# Side-chain replacements in a nanobody directed at bacterial ribonuclease H

Target, bacterial ribonuclease H: MKSVKLFSDGSCLGNPGAGGWAYILQYGDAIKKASGAEAMTTNNQMELTAAIMGLSALKQPCRVELFTDSEYVVKAISSWLAKWVATDFKGKKNADLWRRYLAAAAPHEIKASWVKGHAGHPQNEECDAMARAAAEAIKG

Starting binder, a 115-residue nanobody (VHH): QLQLVESGGGLVQAGGSMRLSCAASRNIYDYFMGWHRQAPGKQRELVAKIVNRITVYADSVKGRFTISRDNTKNTVYLQMNSLKVEDTAVYYCAAEHFVSRETYWGQGTQVTVSS

Modelled complex:
Amino acid sequence: MKSVKLFSDGSCLGNPGAGGWAYILQYGDAIKKASGAEAMTTNNQMELTAAIMGLSALKQPCRVELFTDSEYVVKAISSWLAKWVATDFKGKKNADLWRRYLAAAAPHEIKASWVKGHAGHPQNEECDAMARAAAEAIKG
Amino acid sequence: QLQLVESGGGLVQAGGSMRLSCAASRNIYDYFMGWHRQAPGKQRELVAKIVNRITVYADSVKGRFTISRDNTKNTVYLQMNSLKVEDTAVYYCAAEHFVSRETYWGQGTQVTVSS
């Protein structure tokens, strides 16, 4: 099973508002990057979408270390999601996106690691820039 | 269409063990997989659920039953240990697709625990 690093970030120009997501997948020297936008979304939705899109890009089962500055994404993956699954997401925001996360994550072994935003993490800083650019482009 | 076929049920003495299997007609990566049971005169209840690496158990079976899955065989298992007479029921395999929420059920397998 290959070990990969996934860097992700989401950006939203309002909350709600125009938003963007971005990821960088890294396996040794191999790098894959992508970004996208949504016209009406939230910060948490874009942070989660970035992780979903990065995981969905993997072509085979991998051991994935996910790096994000979203405490929401990290805490959910590390702890909250088990409880939300037990209650079938009763009363929880973004249930449909979390179900898409479960689908994207299903083949993989995932460890989520929180990184402090703007603290000199080059891949996450690049994801931030890509996500912001995507959000600005769809805004107009 | 996803089809589910249970096997492994039967008669077992109290204190004994039994393993149920649920074979799916295709891969189960995108599904919440689970076991439910229905005792005579009672409503069907969740016994155990597995999604990715998350497992959930009913309080009545926690510590005695273990759900597991083998995605390469498209199969989910329920290992039942320290069986009690009150575990007597028809056990159903269930699958719920993550996105569409479509739910599929097997036809059930009888488990009878005798004292």

The site is a mostly helical, nonpolar surface that includes target Leu81, Ala82, Val85, Ala86, Leu102, Ala103 and Ala106, together with the charged Arg99 and the loop residue Pro107. All three nanobody binding loops, CDR1 to CDR3, reach it. Numbering is sequential along each chain and follows no antibody scheme.

All structures and binding effects here are computed, and none has been tested experimentally. Each mutant carries replacements in the binder and is built on, and compared with, the incumbent: the best design so far, initially the starting nanobody.

## 1. p.Phe98Ile

Once p.Phe98Ile is introduced, the nanobody is predicted to bind far more tightly, and this mutant becomes the incumbent. In CDR3, Phe98 rests on target Leu102 and Ala103; isoleucine keeps both and adds target Arg99. Elsewhere, binder Lys49 gains packing against target Val85, while binder Phe32 and Val51 lose target Arg99 and Leu102, respectively. A compact, branched side chain may fit this helix better than a flat ring.

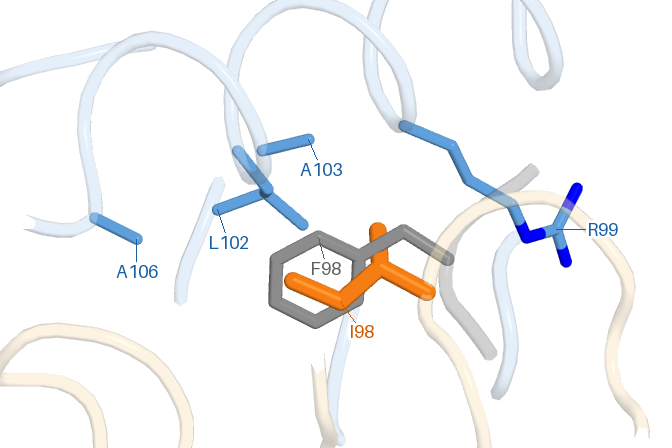
Close-up of p.Phe98Ile, with the old side chain gray, the new one orange, and target Arg99, Leu102, Ala103 and Ala106 blue. Here and below, any dashes link polar atoms that lie close in one sampled model; the description keeps to bonds found in a majority of the models.

## 2. p.Ile98Val + p.Arg101Gln

For the p.Ile98Val + p.Arg101Gln mutant, we expect binding roughly on par with that of the incumbent, which stays. Val98 retains target Leu102 and Ala103 and exchanges packing on target Arg99 for a backbone hydrogen bond. Gln101, also in CDR3, still lies against target Arg99. It sheds both a salt bridge to target Asp88 and a positive charge near Arg99, changes that may offset each other.

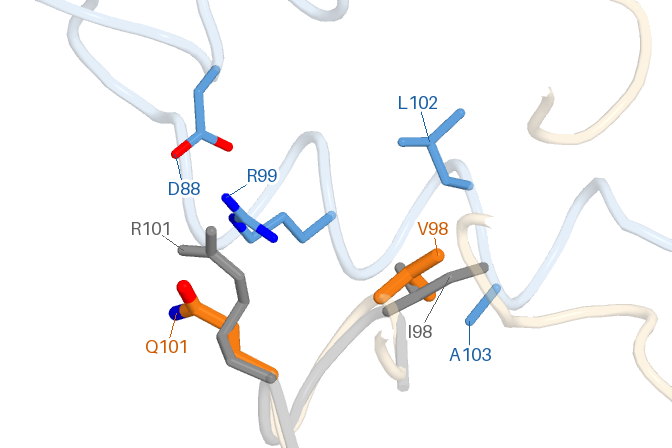
The p.Ile98Val + p.Arg101Gln replacements with target Asp88, Arg99, Leu102 and Ala103.

## 3. p.Ile54Trp

With p.Ile54Trp, predicted binding suffers greatly, so isoleucine stays. In CDR2, Ile54 sits against target Leu81, Ala82 and Val85. Tryptophan keeps the first two but meets target Leu102 in place of Val85. Binder Phe32 and Lys49 also lose target Val85, including the lysine's hydrogen bond to its backbone. The bulky indole appears to displace its neighbors.

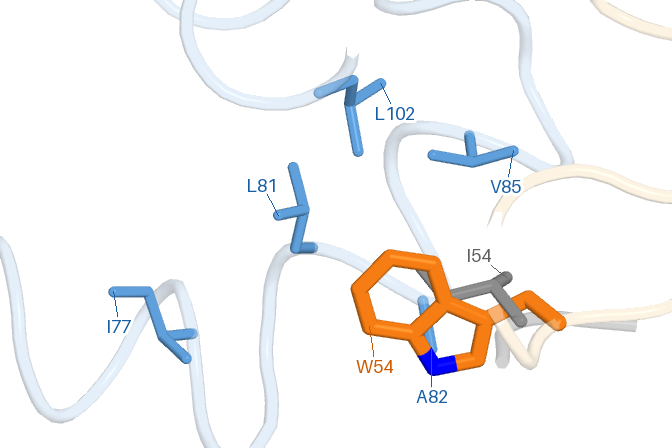
The p.Ile54Trp replacement with target Leu81, Ala82, Val85 and Leu102.

## 4. p.Arg101Ser

Assessed for binding to the target, the p.Arg101Ser mutant is predicted to hold about as strongly as the incumbent and is not carried forward. Serine only grazes target Arg99, giving up arginine's packing there and its salt bridge to target Asp88. Relief of like-charge repulsion may compensate, as proposed for glutamine.

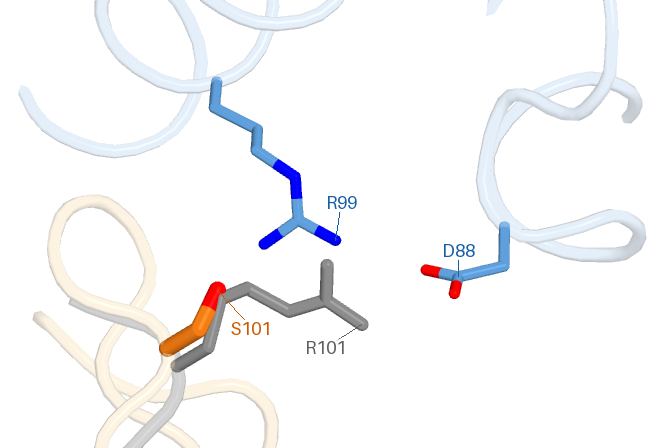
The p.Arg101Ser replacement beside target Asp88 and Arg99.

## 5. p.Asn52Ser

There is reason to expect that p.Asn52Ser weakens binding, and the incumbent stands. In CDR2, Asn52 hydrogen-bonds to the backbone of target Leu102 and leans on target Ala106. Serine makes only glancing contact with target Ala105 and Ala106. Although polar, it is probably too short to form the same bond.

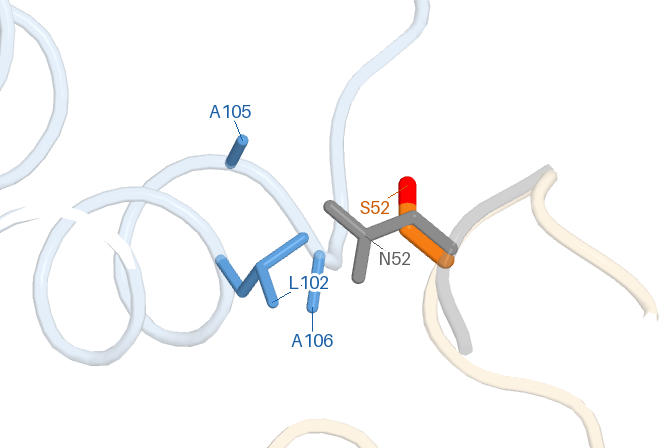
The p.Asn52Ser replacement with target Leu102, Ala105 and Ala106.

## 6. p.Phe32Trp + p.Asn52Phe

Once p.Phe32Trp + p.Asn52Phe is introduced, the nanobody is predicted to be a far weaker binder, and neither replacement is kept. In the incumbent, Phe32 of CDR1 spans target Val85 and Leu102, and binder Asn52 bonds to the latter's backbone. The mutant cannot be placed reliably on the target, so its contacts are unknown. Crowding by two larger side chains is plausible, but their effects cannot be separated.

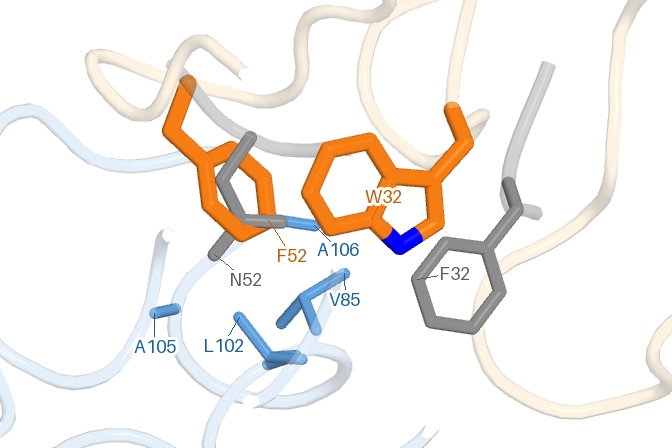
The p.Phe32Trp + p.Asn52Phe replacements with target Val85, Leu102, Ala105 and Ala106.

## 7. p.Tyr29Trp

For the p.Tyr29Trp mutant, we expect binding similar to that of the incumbent, which remains in place. Both aromatic side chains lie against target Ala106 and Pro107 from this CDR1 position. The larger ring system finds no additional partner and seems to add little.

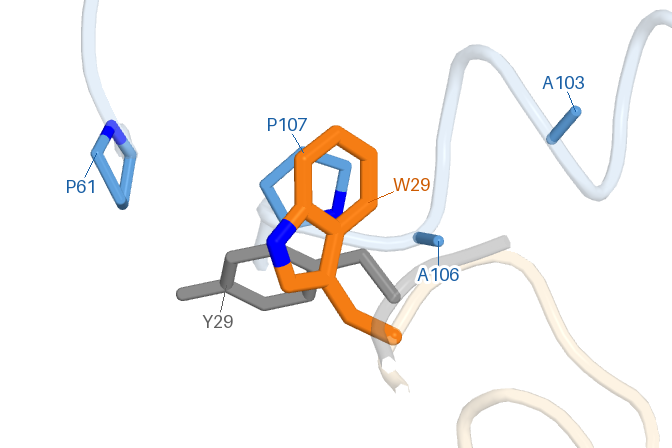
The p.Tyr29Trp replacement near target Pro61, Ala103, Ala106 and Pro107.

## 8. p.Lys49Arg + p.Ile54Tyr

With p.Lys49Arg + p.Ile54Tyr, modeled binding suffers, and the pair is dropped. In CDR2, Lys49 packs against target Val85 and hydrogen-bonds to its backbone, whereas arginine scarcely reaches it. Tyr54 keeps target Leu81 and Ala82, trades Val85 for Leu102, and bonds to the backbone of target Ile77.

Binder Arg53 also bonds to that backbone but loses its salt bridge to target Glu109. Binder Phe32 and Asn52 lose packing on target Leu102 and Ala106, respectively. The new hydrogen bonds apparently fail to repay these losses, which cannot be assigned to either replacement alone.

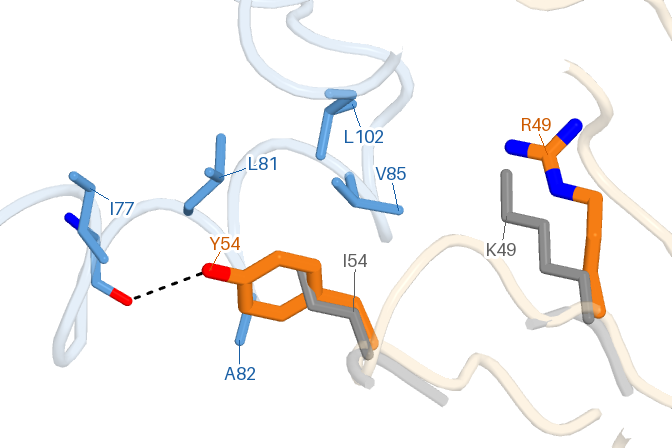
The p.Lys49Arg + p.Ile54Tyr replacements with target Ile77, Leu81, Ala82, Val85 and Leu102.

## 9. p.Arg101Asp

The p.Arg101Asp mutant is computed to bind much less strongly than the incumbent and is set aside. Aspartate turns the like-charge pairing with target Arg99 into a salt bridge but forfeits the bridge to target Asp88. Target Val85 gains contact with binder Val56 and loses binder Phe32. Because glutamine and serine also forfeit that bridge without evident cost, its loss is an insufficient explanation. A negative charge near target Asp88 may be unfavorable, though the contacts do not establish this.

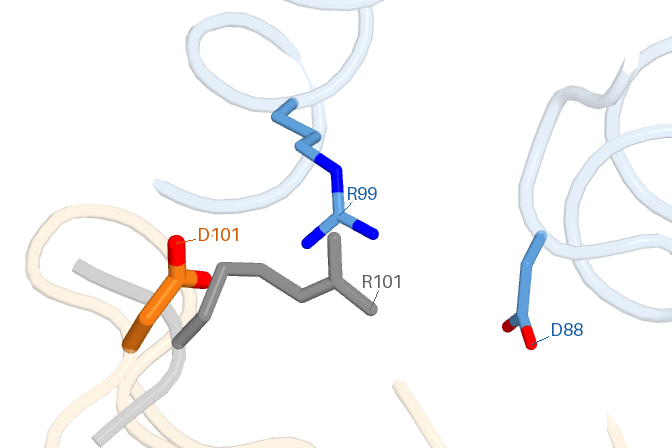
The p.Arg101Asp replacement beside target Asp88 and Arg99.

## 10. p.Asn52Tyr

There is reason to expect that p.Asn52Tyr makes binding far weaker, so asparagine stays. Tyrosine extends over target Ala105, Ala106 and Ile110, and hydrogen-bonds to the target backbone at Ile110 instead of Leu102. The original bond and a compact fit seem to matter more than broader contact.

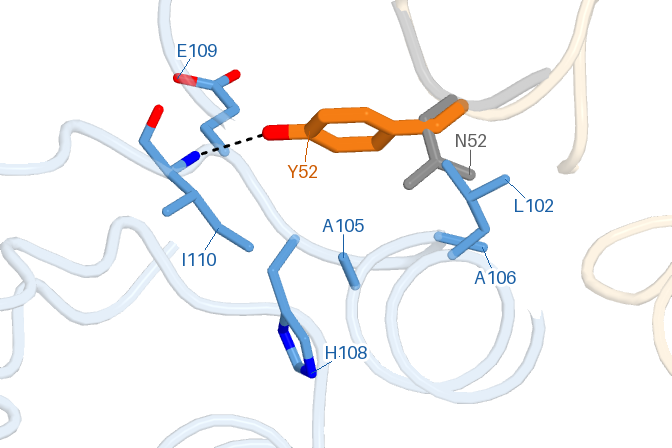
The p.Asn52Tyr replacement with target Leu102, Ala105, Ala106 and Ile110.

## 11. p.Tyr29Ile

Once p.Tyr29Ile is introduced, the nanobody is predicted to bind more tightly, and the replacement joins p.Phe98Ile in the incumbent. Isoleucine touches target Ala106 and Pro107, just as tyrosine and tryptophan do, so the contacts do not explain the gain. A smaller aliphatic group may sit more comfortably on this nonpolar patch.

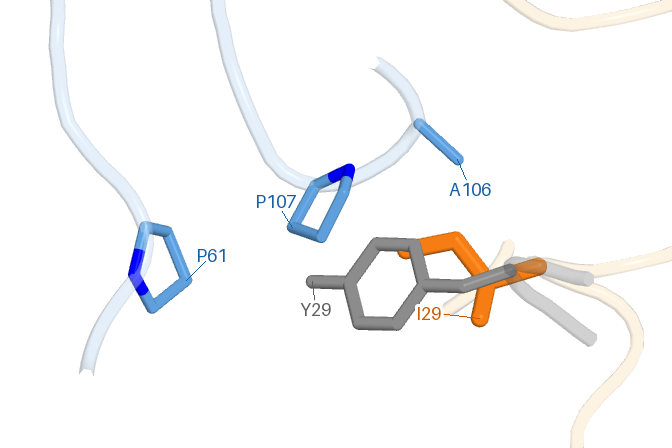
The p.Tyr29Ile replacement near target Pro61, Ala106 and Pro107.

## 12. p.Asn52Met

For the p.Asn52Met mutant, we expect weaker binding than for the incumbent, which is retained. Asn52 now packs against target Leu102 as well as Ala106. Methionine preserves that packing and adds target Ala105, but its side chain cannot donate the hydrogen bond to the Leu102 backbone. Extra nonpolar contact appears to be a poor substitute.

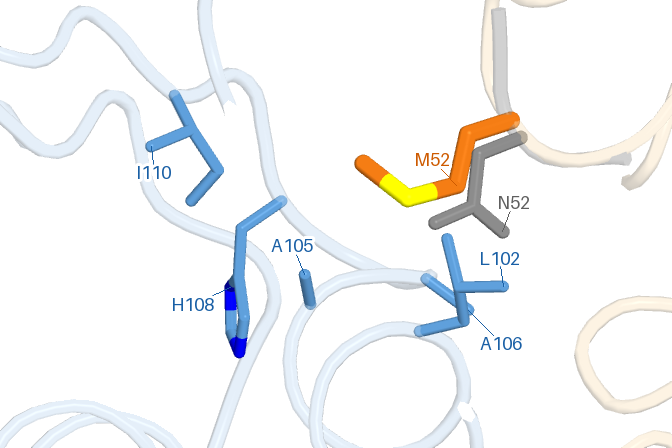
The p.Asn52Met replacement with target Leu102, Ala105 and Ala106.

## 13. p.Val51Tyr

With p.Val51Tyr, predicted binding falls sharply, and valine stays. In CDR2, Val51 rests on target Val85. Tyrosine instead lies against target Leu102 and hydrogen-bonds to the target backbone at Leu102 and Ala103, while binder Val99 gains target Arg100. However, binder Asn52 loses its bond to target Leu102, binder Phe32 loses the same residue, and binder Lys49 stops packing against target Val85. The ring seems to make its contacts at its neighbors' expense.

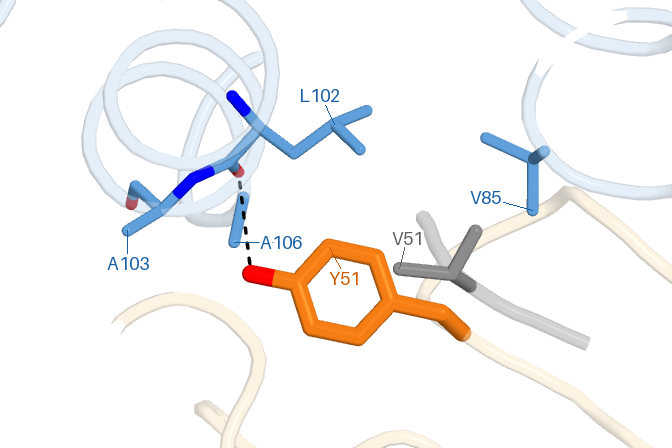
The p.Val51Tyr replacement with target Val85, Leu102, Ala103 and Ala106.

## 14. p.Lys49Phe + p.Ile98Tyr

Assessed against the incumbent, the p.Lys49Phe + p.Ile98Tyr mutant is predicted to bind far less strongly and is dropped. Phe49 covers target Val85 and Ala86 but cannot supply lysine's hydrogen bond. Tyr98 keeps target Leu102 and Ala103 and loses Arg99, resembling the starting phenylalanine. Binder Val51 gains target Leu102, while binder Ile54 loses target Leu81 and Val85. Either ring, or both, could be responsible.

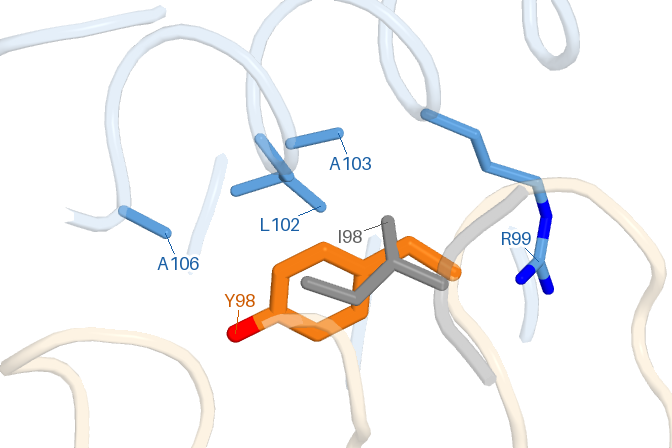
The p.Ile98Tyr replacement with target Arg99, Leu102, Ala103 and Ala106.

## 15. p.Asp30Ser + p.Val51Ile

There is reason to expect that p.Asp30Ser + p.Val51Ile weakens binding, so neither is adopted. In CDR1, Asp30 brushes target Ala103 and Ala106, whereas serine has no consistent partner. Ile51 meets target Val85 as valine does, but binder Phe32 loses target Leu102. That loss also accompanies Tyr51, suggesting limited room there, although the serine may contribute.

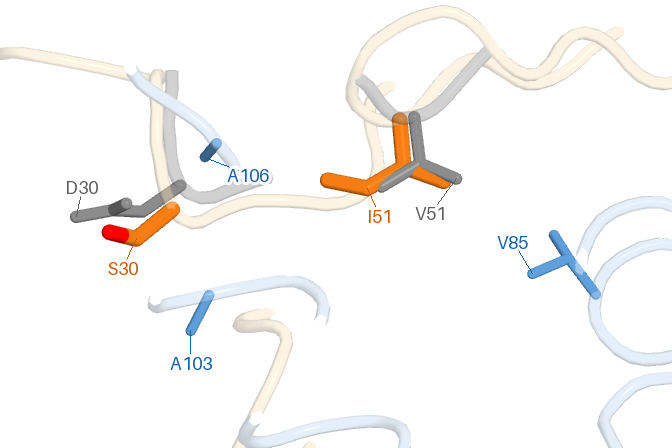
The p.Asp30Ser + p.Val51Ile replacements with target Val85, Ala103 and Ala106.

## 16. p.Asn52His + p.Arg53His

Once p.Asn52His + p.Arg53His is introduced, the nanobody is predicted to bind far more weakly, leaving the incumbent unchanged. His52 keeps the hydrogen bond to the backbone of target Leu102, adds another at Ala106, and packs against both and target Ala105. Its CDR2 neighbor His53 loses arginine's packing and salt bridge with target Glu109. The cost may come from that lost bridge, from a ring at position 52, or from both.

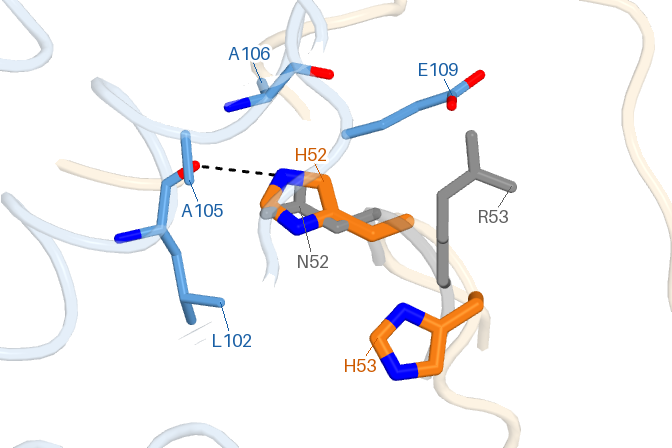
The p.Asn52His + p.Arg53His replacements with target Leu102, Ala105, Ala106 and Glu109.

## 17. p.Asp30Trp + p.Arg101Lys

For the p.Asp30Trp + p.Arg101Lys mutant, we expect stronger binding than for the incumbent, and both replacements are carried forward. Where aspartate makes only marginal contact, Trp30 lies across target Ala106 and Pro107, and binder Ile29 gives up the alanine. Lys101 forms a salt bridge with target Asp96 instead of Asp88, while still lying against the like-charged target Arg99, which binder Phe32 now also touches. Added nonpolar coverage and the relocated bridge are both plausible contributors, but no mutant isolates either.

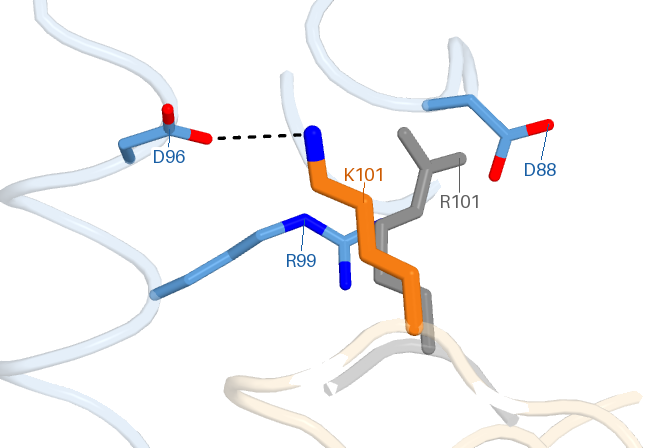
The p.Arg101Lys replacement with target Asp88, Asp96 and Arg99.

## 18. p.Trp30Met + p.Val56Tyr

With p.Trp30Met + p.Val56Tyr, computed binding suffers heavily, and the incumbent stands. Met30 touches target Ala103 instead of Ala106 and Pro107. In CDR2, Val56 contacts target Val85 and Ala86, whereas tyrosine retains only Ala86; binder Ile54 also loses target Val85. Coverage thus thins on two nonpolar patches, and either loss could underlie the decline.

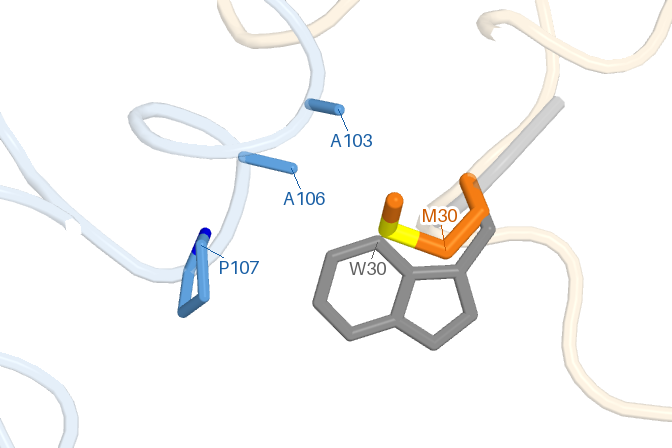
The p.Trp30Met replacement with target Ala103, Ala106 and Pro107.

## Final design and interface preferences

The best design is mutant 17, which carries p.Tyr29Ile + p.Asp30Trp + p.Phe98Ile + p.Arg101Lys. It is predicted to bind far more strongly than the starting nanobody, and its interface is modeled with confidence.

Final sequence: QLQLVESGGGLVQAGGSMRLSCAASRNIIWYFMGWHRQAPGKQRELVAKIVNRITVYADSVKGRFTISRDNTKNTVYLQMNSLKVEDTAVYYCAAEHIVSKETYWGQGTQVTVSS

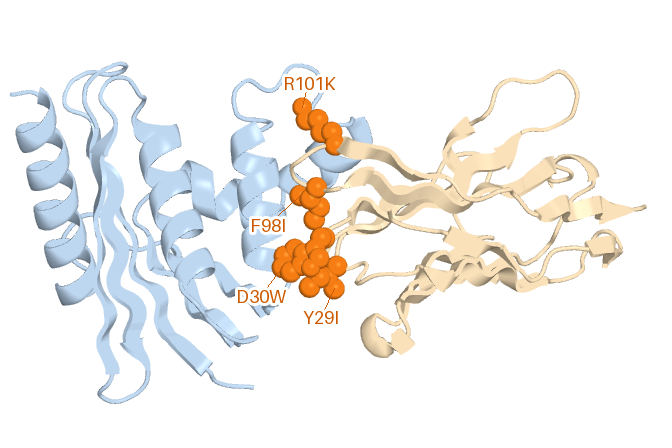
The whole final complex, with the target pale blue, the binder pale orange, and side chains that differ from the start as orange spheres.

The predictions favor close nonpolar packing around target Val85 and Leu102, supplied by binder Phe32 and the compact, branched Val51, Ile54, Val56 and Ile98. Alongside these, binder Lys49 and Asn52 donate hydrogen bonds to the target backbone at the same two residues, and every mutant that replaces either donor is predicted to bind more weakly. Near target Ala106 and Pro107, the predictions favor isoleucine at binder position 29 and accommodate tryptophan at 30, whose benefit is seen only together with Lys101.

In the final model, binder Lys49, Arg53, Glu96 and Lys101 form salt bridges with target Asp88, Glu109, Arg99 and Asp96, respectively, although no mutant isolates the value of any one bridge. Binder position 101 accepts positive or neutral polar side chains.

The predictions argue against aspartate at 101 and against aromatic rings at 51, 52, 54 and 98. Rings at 49 and 56, and tryptophan at 32, are suspect on the evidence of double mutants only. On this target, new hydrogen bonds are not expected to help when they displace the existing contacts with Val85 and Leu102.